User: The target is a PDZ domain-containing protein from an unclassified Bradyrhizobium. Its site combines strand residues, a helix and neighbouring loops.

Target sequence: MPTPGIAIVAASEAVAARLGTEGLIVVRTAPGSPAERAGIRGVDLSSGTLGDVITAADGKLVRRLSDLTDRIEQIGIGKPVRLSLRCEGGARDADVDIGRAH

Starting minibinder sequence: SLLVNPAYGPGGKGMPEMLGAEEFEKYRERFSEKAQELIRKLDRLWEEEDYEEAEKVLEELEEEVKDDKELMDFVEPHTTLVKLFVIRRRRAEQ

Structure prediction before any mutation:
């Protein structure tokens, strides 16, 4: 189920643990979503690679989906959330505008 | 008795781990009996790290829930993840 506001689909904690990852694995982003526009990447089956992992939102640790959705709800539509992202090549931040779930 | 070997865990480990126990509980009553059997089988295969069979079970589960978009949205990302595990397993074996 895509998250409200930024529209990502995330993996369960059990899957993240088996992959050795702390944080919220992005499986995909919704087409035309704020997450997609911010360049957040999901799993790429053609290359067999994991995409981005969300590790924090506005500096607060993200371990499960509710950590992210709680922060998004606090911030509100029309404002950005700064996501801390990790991929196999390193870490980066991305500002993602919170919008309608669509 | 059935409580000694819970229906959700292939080694008696409890609720479905791969799909996420809390998310599964949110939708439990919407899954058919056949879908719930597939989910138990999936969790056993996940514990055994038999990703190729897990992929087949997930595809069957998708067929079972295809007419319910919310259930399909819950299930389909896990098919993607299992496919990733299959690819990674095959690369490690080369």
């Amino acid at each position: 189920m895509p998250t409200p506001g930024i529209a990502i689909v995330a993996a369960s904690e059990a899957v993240a643990a088996r992959l050795g990852t702390e944080g919220l694995i992005v499986v995909r982003t919704a087409p035309g979503s704020p997450a997609e526009r911010a360049g957040i990447r999901g799993v790429d089956l053609s290359s067999g690679t994991l995409g981005d992992v969300i590790t924090a939102a506005d500096g607060k640790l993200v371990r499960r989906l509710s950590d992210l959705t709680d922060r998004i709800e606090q911030i509100g539509i029309g404002k950005p959330v700064r996501l801390s992202l990790r991929c196999e090549g390193g870490a980066r931040d991305a500002d993602v505008d919170i919008g309608r779930a669509h | 008795s059935l409580l000694v070997n819970p229906a959700y865990g292939p080694g008696g480990k409890g609720m479905p781990e791969m799909l996420g126990a809390e998310e599964f509980e949110k939708y439990r009553e919407r899954f058919s009996e056949k879908a719930q059997e597939l989910i138990r089988k999936l969790d056993r295969l996940w514990e055994e790290e038999d990703y190729e069979e897990a992929e087949k079970v997930l595809e069957e589960l998708e067929e079972e829930v295809k007419d319910d978009k919310e259930l399909m949205d819950f299930v389909e990302p896990h098919t993607t993840l299992v496919k990733l595990f299959v690819i990674r397993r095959r690369r490690a074996e080369q």

How do they fit together?

Model: All structures and outcomes here are computed predictions, not measurements. The binder's fifth helix lays Pro77, Thr80, Leu81, Leu84 and Phe85 across a largely hydrophobic target surface that includes Val15, Leu19, Val27 and Val43. Binder Trp46 and Tyr51 meet target Arg18, while binder Glu76 forms a salt bridge with target Arg28.

User: Is Trp46 to Gln with Arg88 to Ala a favourable change? In the third helix, Trp46 rests against target Val15 and Arg18, with a backbone hydrogen bond to the latter. Binder Arg88 grazes target Leu19, Gly48 and Leu50.

Model: No, it is predicted to be strongly unfavourable. Neither new residue keeps a steady contact, and the binder sits differently. Losing the broad indole surface is a plausible cause, though the mutations are not separated.

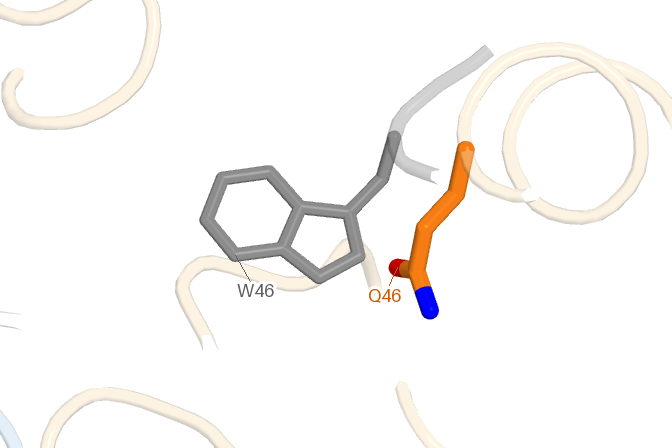
Trp46 to Gln, with the old binder overlaid on the new pose: old side chain gray, new orange, and target residues blue when close enough to draw, which none are here. The close-ups each come from a single predicted structure, whose polar contacts are dashed; a bond that most other predictions lack is treated as absent in the text.

User: Assess whether Pro77 to Gln with Thr80 to Ile gains or loses affinity. The proline touches target Val9 and Val27, and the threonine target Val27, Val43 and Leu45.

Model: It is predicted to lose affinity. Gln77 hydrogen bonds to the target backbone at Ala10 and Ser12, but Ile80 leaves target Leu45. The binder shifts, and its Trp46 loses target Val15. The larger side chains may disturb how the helix sits.

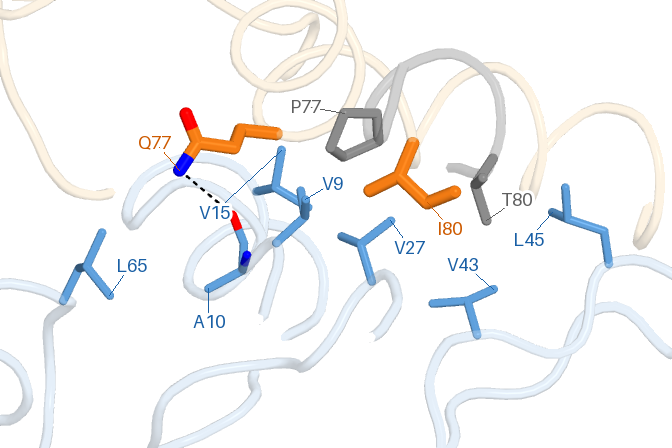
Pro77 to Gln and Thr80 to Ile, old binder overlaid on the new pose, near target Val9, Ala10, Val27 and Val43.

User: Suppose Asp67 to Asn, in a loop, and Thr79 to Ser, in the fifth helix, are introduced. Neither original residue has a lasting target contact. What happens?

Model: Predicted binding hardly changes. The pose shifts, but both positions stay off the interface, which probably explains the tolerance. The starting sequence remains the best design so far.

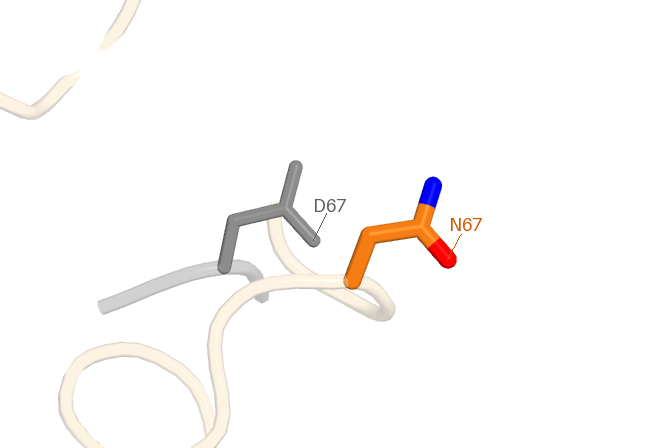
Asp67 to Asn, with no target residue near enough to show.

User: Is Gly20 to Ser favourable? This loop glycine only brushes target Ser12.

Model: It is predicted to be neutral and is not kept. Serine makes the same faint contact, so its hydroxyl appears to add nothing.

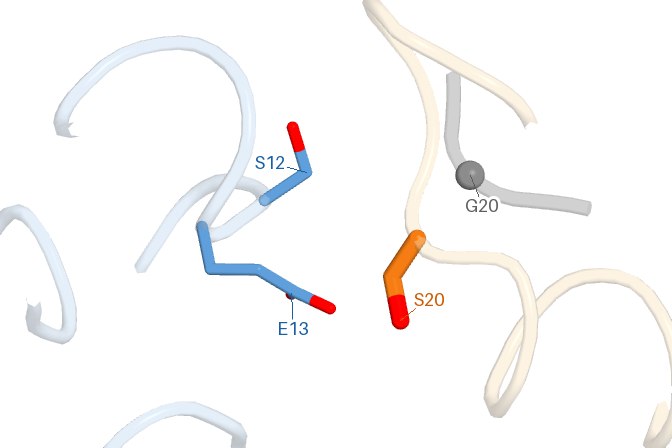
Gly20 to Ser beside target Ser12 and Glu13.

User: Does Leu81 to Phe gain or lose affinity? The leucine lies against target Ala11, Val15 and Val27.

Model: It is expected to lose affinity. The ring keeps those partners and adds target Leu19, Ile25 and Val43, while binder Leu84 loses target Thr49. Touching more need not mean fitting better: a rigid ring may crowd this spot.

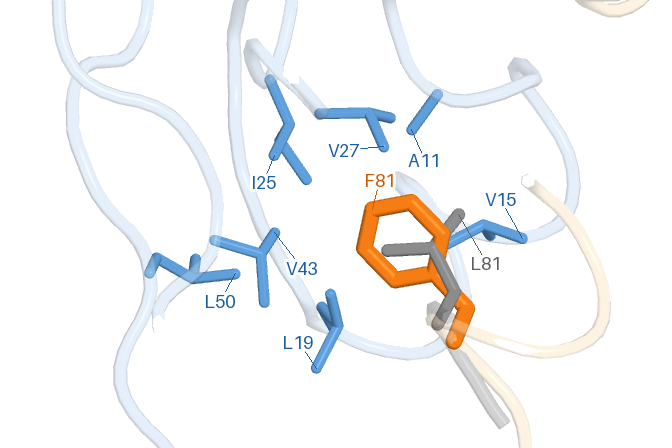
Leu81 to Phe among target Ala11, Val15, Leu19, Ile25, Val27 and Val43.

User: What happens if Gly20 to Ser, by target Ser12, comes with Leu84 to Lys? Leu84 nestles among target Val43, Gly48, Thr49 and Leu50.

Model: Predicted binding weakens sharply. The mutant cannot be placed reliably, so its contacts are unknown. Since Ser20 alone is neutral, Lys84 is the likely cause, presumably because burying a charge in this mostly nonpolar patch is costly.

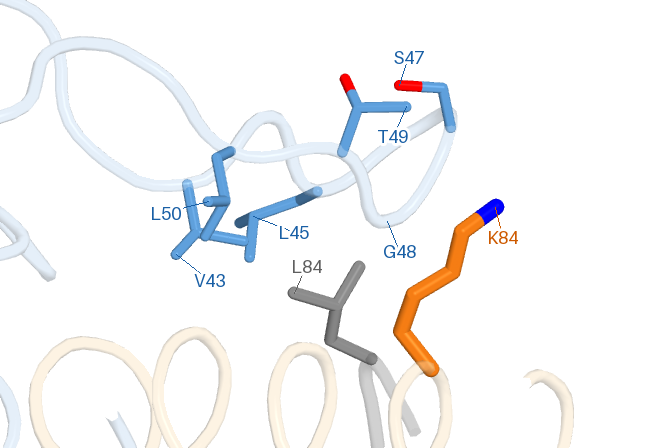
Leu84 to Lys with target Val43, Leu45, Gly48, Thr49 and Leu50.

User: Would Thr80 to Phe with Leu81 to Tyr be favourable? Both originals touch target Val27, with the threonine also on Val43 and Leu45, and the leucine on Ala11 and Val15.

Model: No, the prediction is very unfavourable. The binder adopts another pose, where Phe80 lacks target Val43 and Tyr81 hydrogen bonds to the target backbone at Ala10 and Ser12. Adjacent aromatic rings may be too bulky for the original fit.

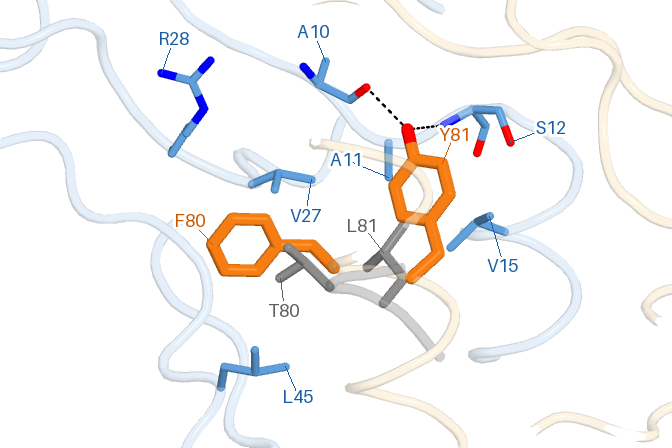
Thr80 to Phe and Leu81 to Tyr near target Ala10, Ser12, Val15, Val27 and Leu45.

User: Assess Glu22 to Gln for a gain or loss of affinity. This second-helix glutamate just reaches target Arg64.

Model: Likely neither; modelled affinity holds. Gln22 has no stable contact, suggesting that the glancing charge pairing contributes little. The mutation is not kept.

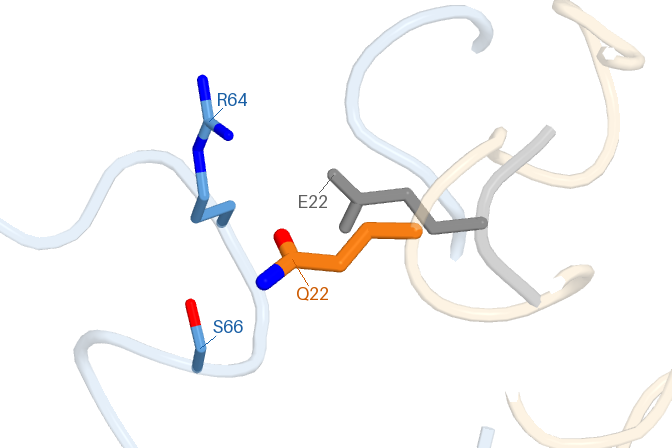
Glu22 to Gln with target Arg64 and Ser66.

User: Suppose Leu81 to Gln is introduced where leucine meets target Ala11, Val15 and Val27. What follows?

Model: Little change in binding is predicted, so leucine stays. Gln81 retains those partners and hydrogen bonds to the backbone of target Ser12, with a shift in pose. That bond may offset the cost of placing a polar amide here.

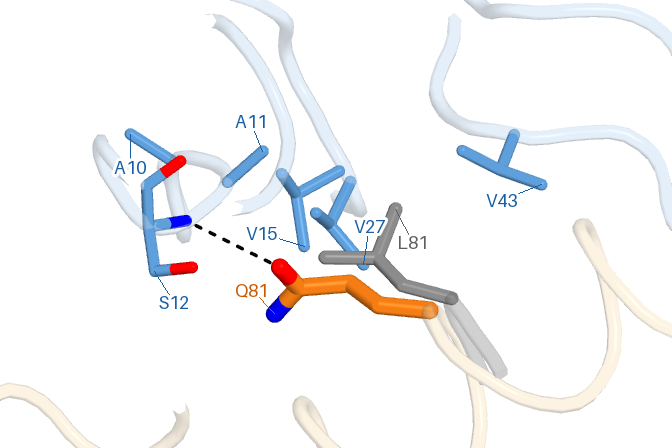
Leu81 to Gln beside target Ala11, Ser12, Val15 and Val27.

User: Is Pro16 to Ser with Asp73 to Glu favourable? Pro16, in the first helix, has no regular partner. Asp73, in the fifth, skims target Met1 and Arg28.

Model: Yes, it is predicted to be favourable and becomes the best design so far. Glu73 settles against target Met1, while Ser16 stays off the target. Binder Glu22 gains a hydrogen bond to target Ser66, and binder Glu23 and His78 meet target Leu65 and Ala11, respectively. Glutamate's longer reach or a backbone freed of proline could be responsible.

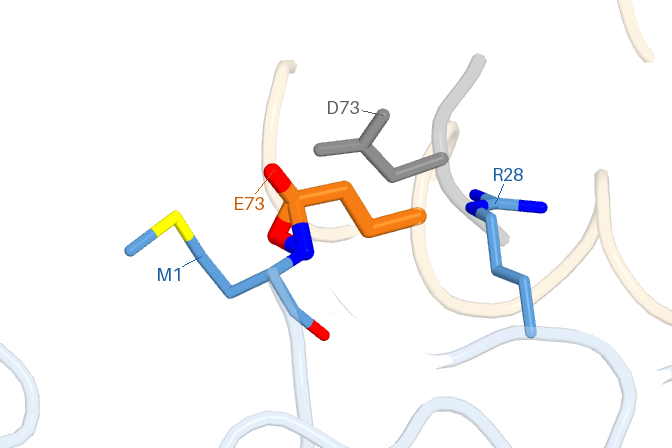
Asp73 to Glu with target Met1 and Arg28.

User: On that design, does Phe31 to Leu gain or lose affinity? This loop residue makes no consistent target contact.

Model: Affinity is expected to hold, and the mutation is not kept. Leu31 also stays clear of the target. The pose shifts, adding backbone bonds to target Ser12 while losing target Leu65 and Ser66, perhaps an even trade.

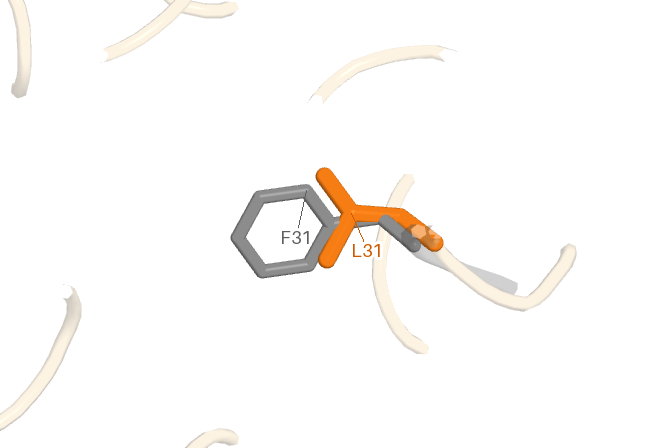
Phe31 to Leu, old binder overlaid on the new pose, with no target residue in drawing range.

User: What would Leu19 to Asn with Leu81 to Gln do? Binder Leu19, in the first helix, grazes target Ser12. Binder Leu81 now contacts target Ala11, Val15, Ile25, Val27 and Val43.

Model: Binding is predicted to weaken greatly. In a different pose, Asn19 has no steady partner, and Gln81 touches target Val15 and bonds to the Ser12 backbone. Gln81 alone is neutral in the starting design, so the fault may lie with Asn19, the combination or the changed background.

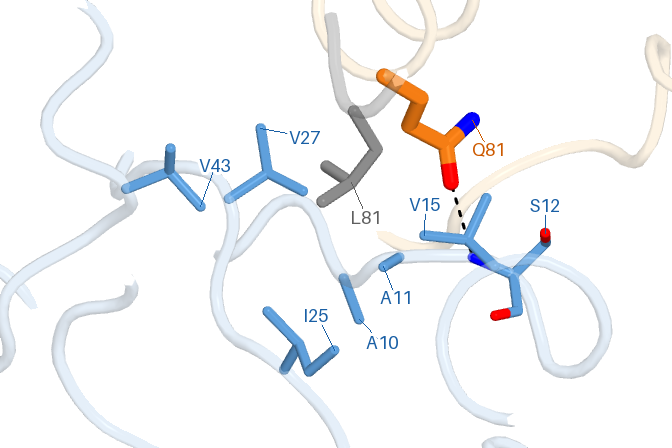
Leu81 to Gln with target Ala11, Ser12, Val15, Ile25, Val27 and Val43.

User: Is Met18 to Tyr with Pro77 to Leu favourable? Met18, in the first helix, hydrogen bonds through its backbone to target Ser12, and the proline sits on target Val9 and Val27.

Model: No, it is computed to be unfavourable. Tyr18 loses that bond, and Leu77 lies against target Val9 and Arg28. The binder shifts, breaking its Glu76 salt bridge to target Arg28. Either larger side chain might force the move.

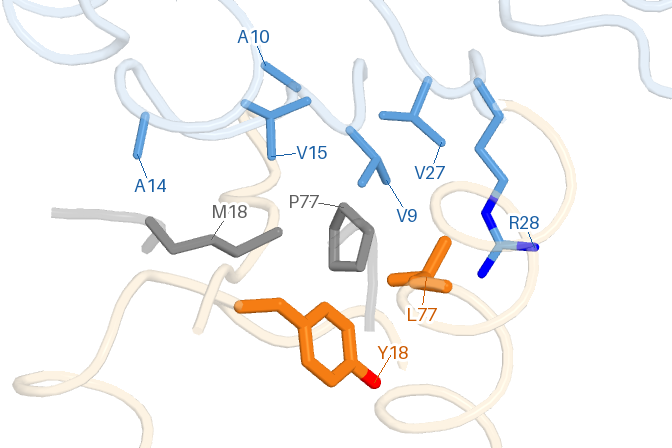
Met18 to Tyr and Pro77 to Leu near target Val9, Val15, Val27 and Arg28.

User: Assess Glu47 to Gln with Arg91 to Thr. Glu47, in the third helix, lightly touches target Arg18. Arg91, in the fifth, hydrogen bonds to the backbone of target Ser47.

Model: This mutant is predicted to lose affinity. Neither replacement holds a contact, and binder Leu81 loses target Val43. Threonine is probably too short to reach the loop, although Gln47 may share the blame.

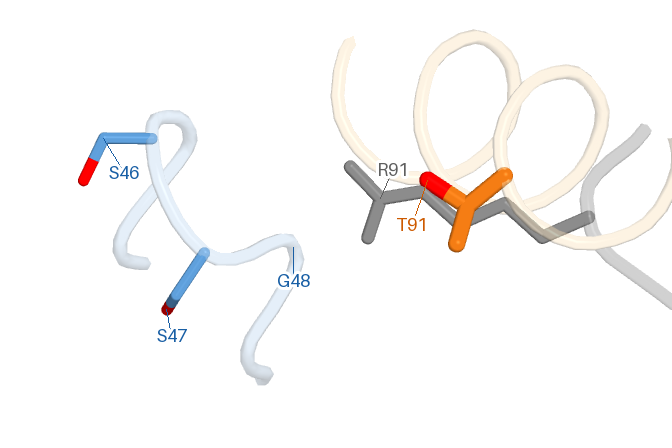
Arg91 to Thr with target Ser46, Ser47 and Gly48.

User: Suppose Leu84 to Tyr is introduced. The leucine currently touches target Val43, Leu45, Gly48, Thr49 and Leu50. What happens?

Model: Predicted binding improves, making this the best design so far. Tyr84 trades target Leu45 for Leu19 and keeps the rest, so its ring may better span the space between the target's loop and helix. As the pose shifts, binder Glu17 and Met18 form new backbone bonds with target Ser12, and binder Leu19 meets target Val9, while contacts with target Leu65 and Ser66 disappear.

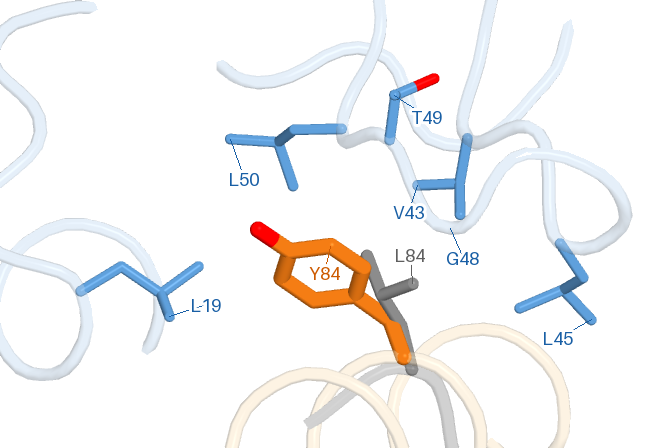
Leu84 to Tyr among target Leu19, Val43, Gly48, Thr49 and Leu50.

User: Is Pro77 to Gly with Arg88 to Ile favourable? In this design, the proline rests on target Val9 and the arginine on target Leu19.

Model: Yes, the prediction is favourable, and both mutations are kept. Gly77 only skims target Val9, Val27 and Arg28, and Ile88 just reaches target Leu19. Binder Thr80 and Glu23 gain target Arg28 and Leu65, respectively, though binder Trp46 loses its hydrogen bond to target Arg18. Glycine may let the helix settle, but the contacts do not clearly explain the gain or single out either mutation.

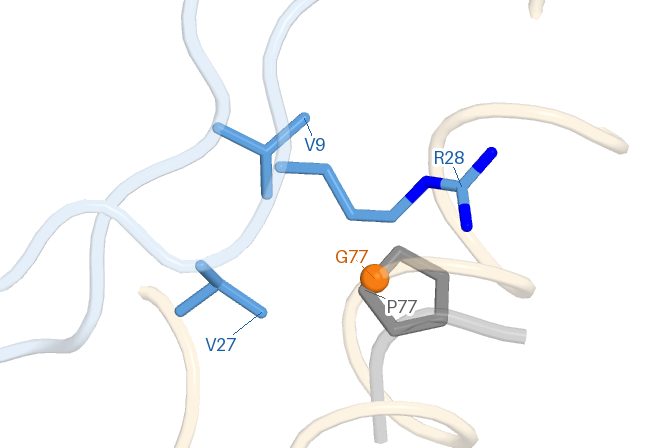
Pro77 to Gly with target Val9, Val27 and Arg28.

User: Which design is best overall?

Model: It carries Pro16 to Ser, Asp73 to Glu, Pro77 to Gly, Leu84 to Tyr and Arg88 to Ile. It is predicted to bind far better than the start, with a confidently modelled interface.

Final sequence: SLLVNPAYGPGGKGMSEMLGAEEFEKYRERFSEKAQELIRKLDRLWEEEDYEEAEKVLEELEEEVKDDKELMEFVEGHTTLVKYFVIIRRRAEQ

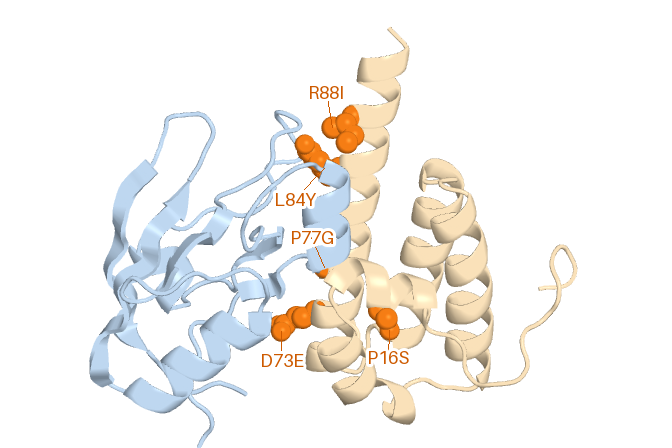
The whole final complex, with the target pale blue, the binder pale orange and side chains that differ from the start as orange spheres.

User: What does this target want from a binder?

Model: The predictions favour a helix fitted closely to its hydrophobic surface, with bulk in selected places. Binder Tyr84 reaches from target Leu19 to the loop around Gly48, while binder Trp46 and Phe85 cover target Val15 and Arg18. Smaller residues appear to suit binder positions 77, 80 and 81, here glycine, threonine and leucine.

Around that core, the modelled polar links join binder Glu76 to target Arg28, binder Tyr51 to target Arg18, the long binder Arg91 to the target backbone at Ser47 and Gly48, and the binder backbone at 17 and 18 to target Ser12.

The predictions argue against an aromatic ring at binder position 81 or lysine at 84. Less certainly, since the evidence comes from paired mutations, they also discourage enlarging 77 or 80 and replacing binder Met18, Leu19, Trp46 or Arg91.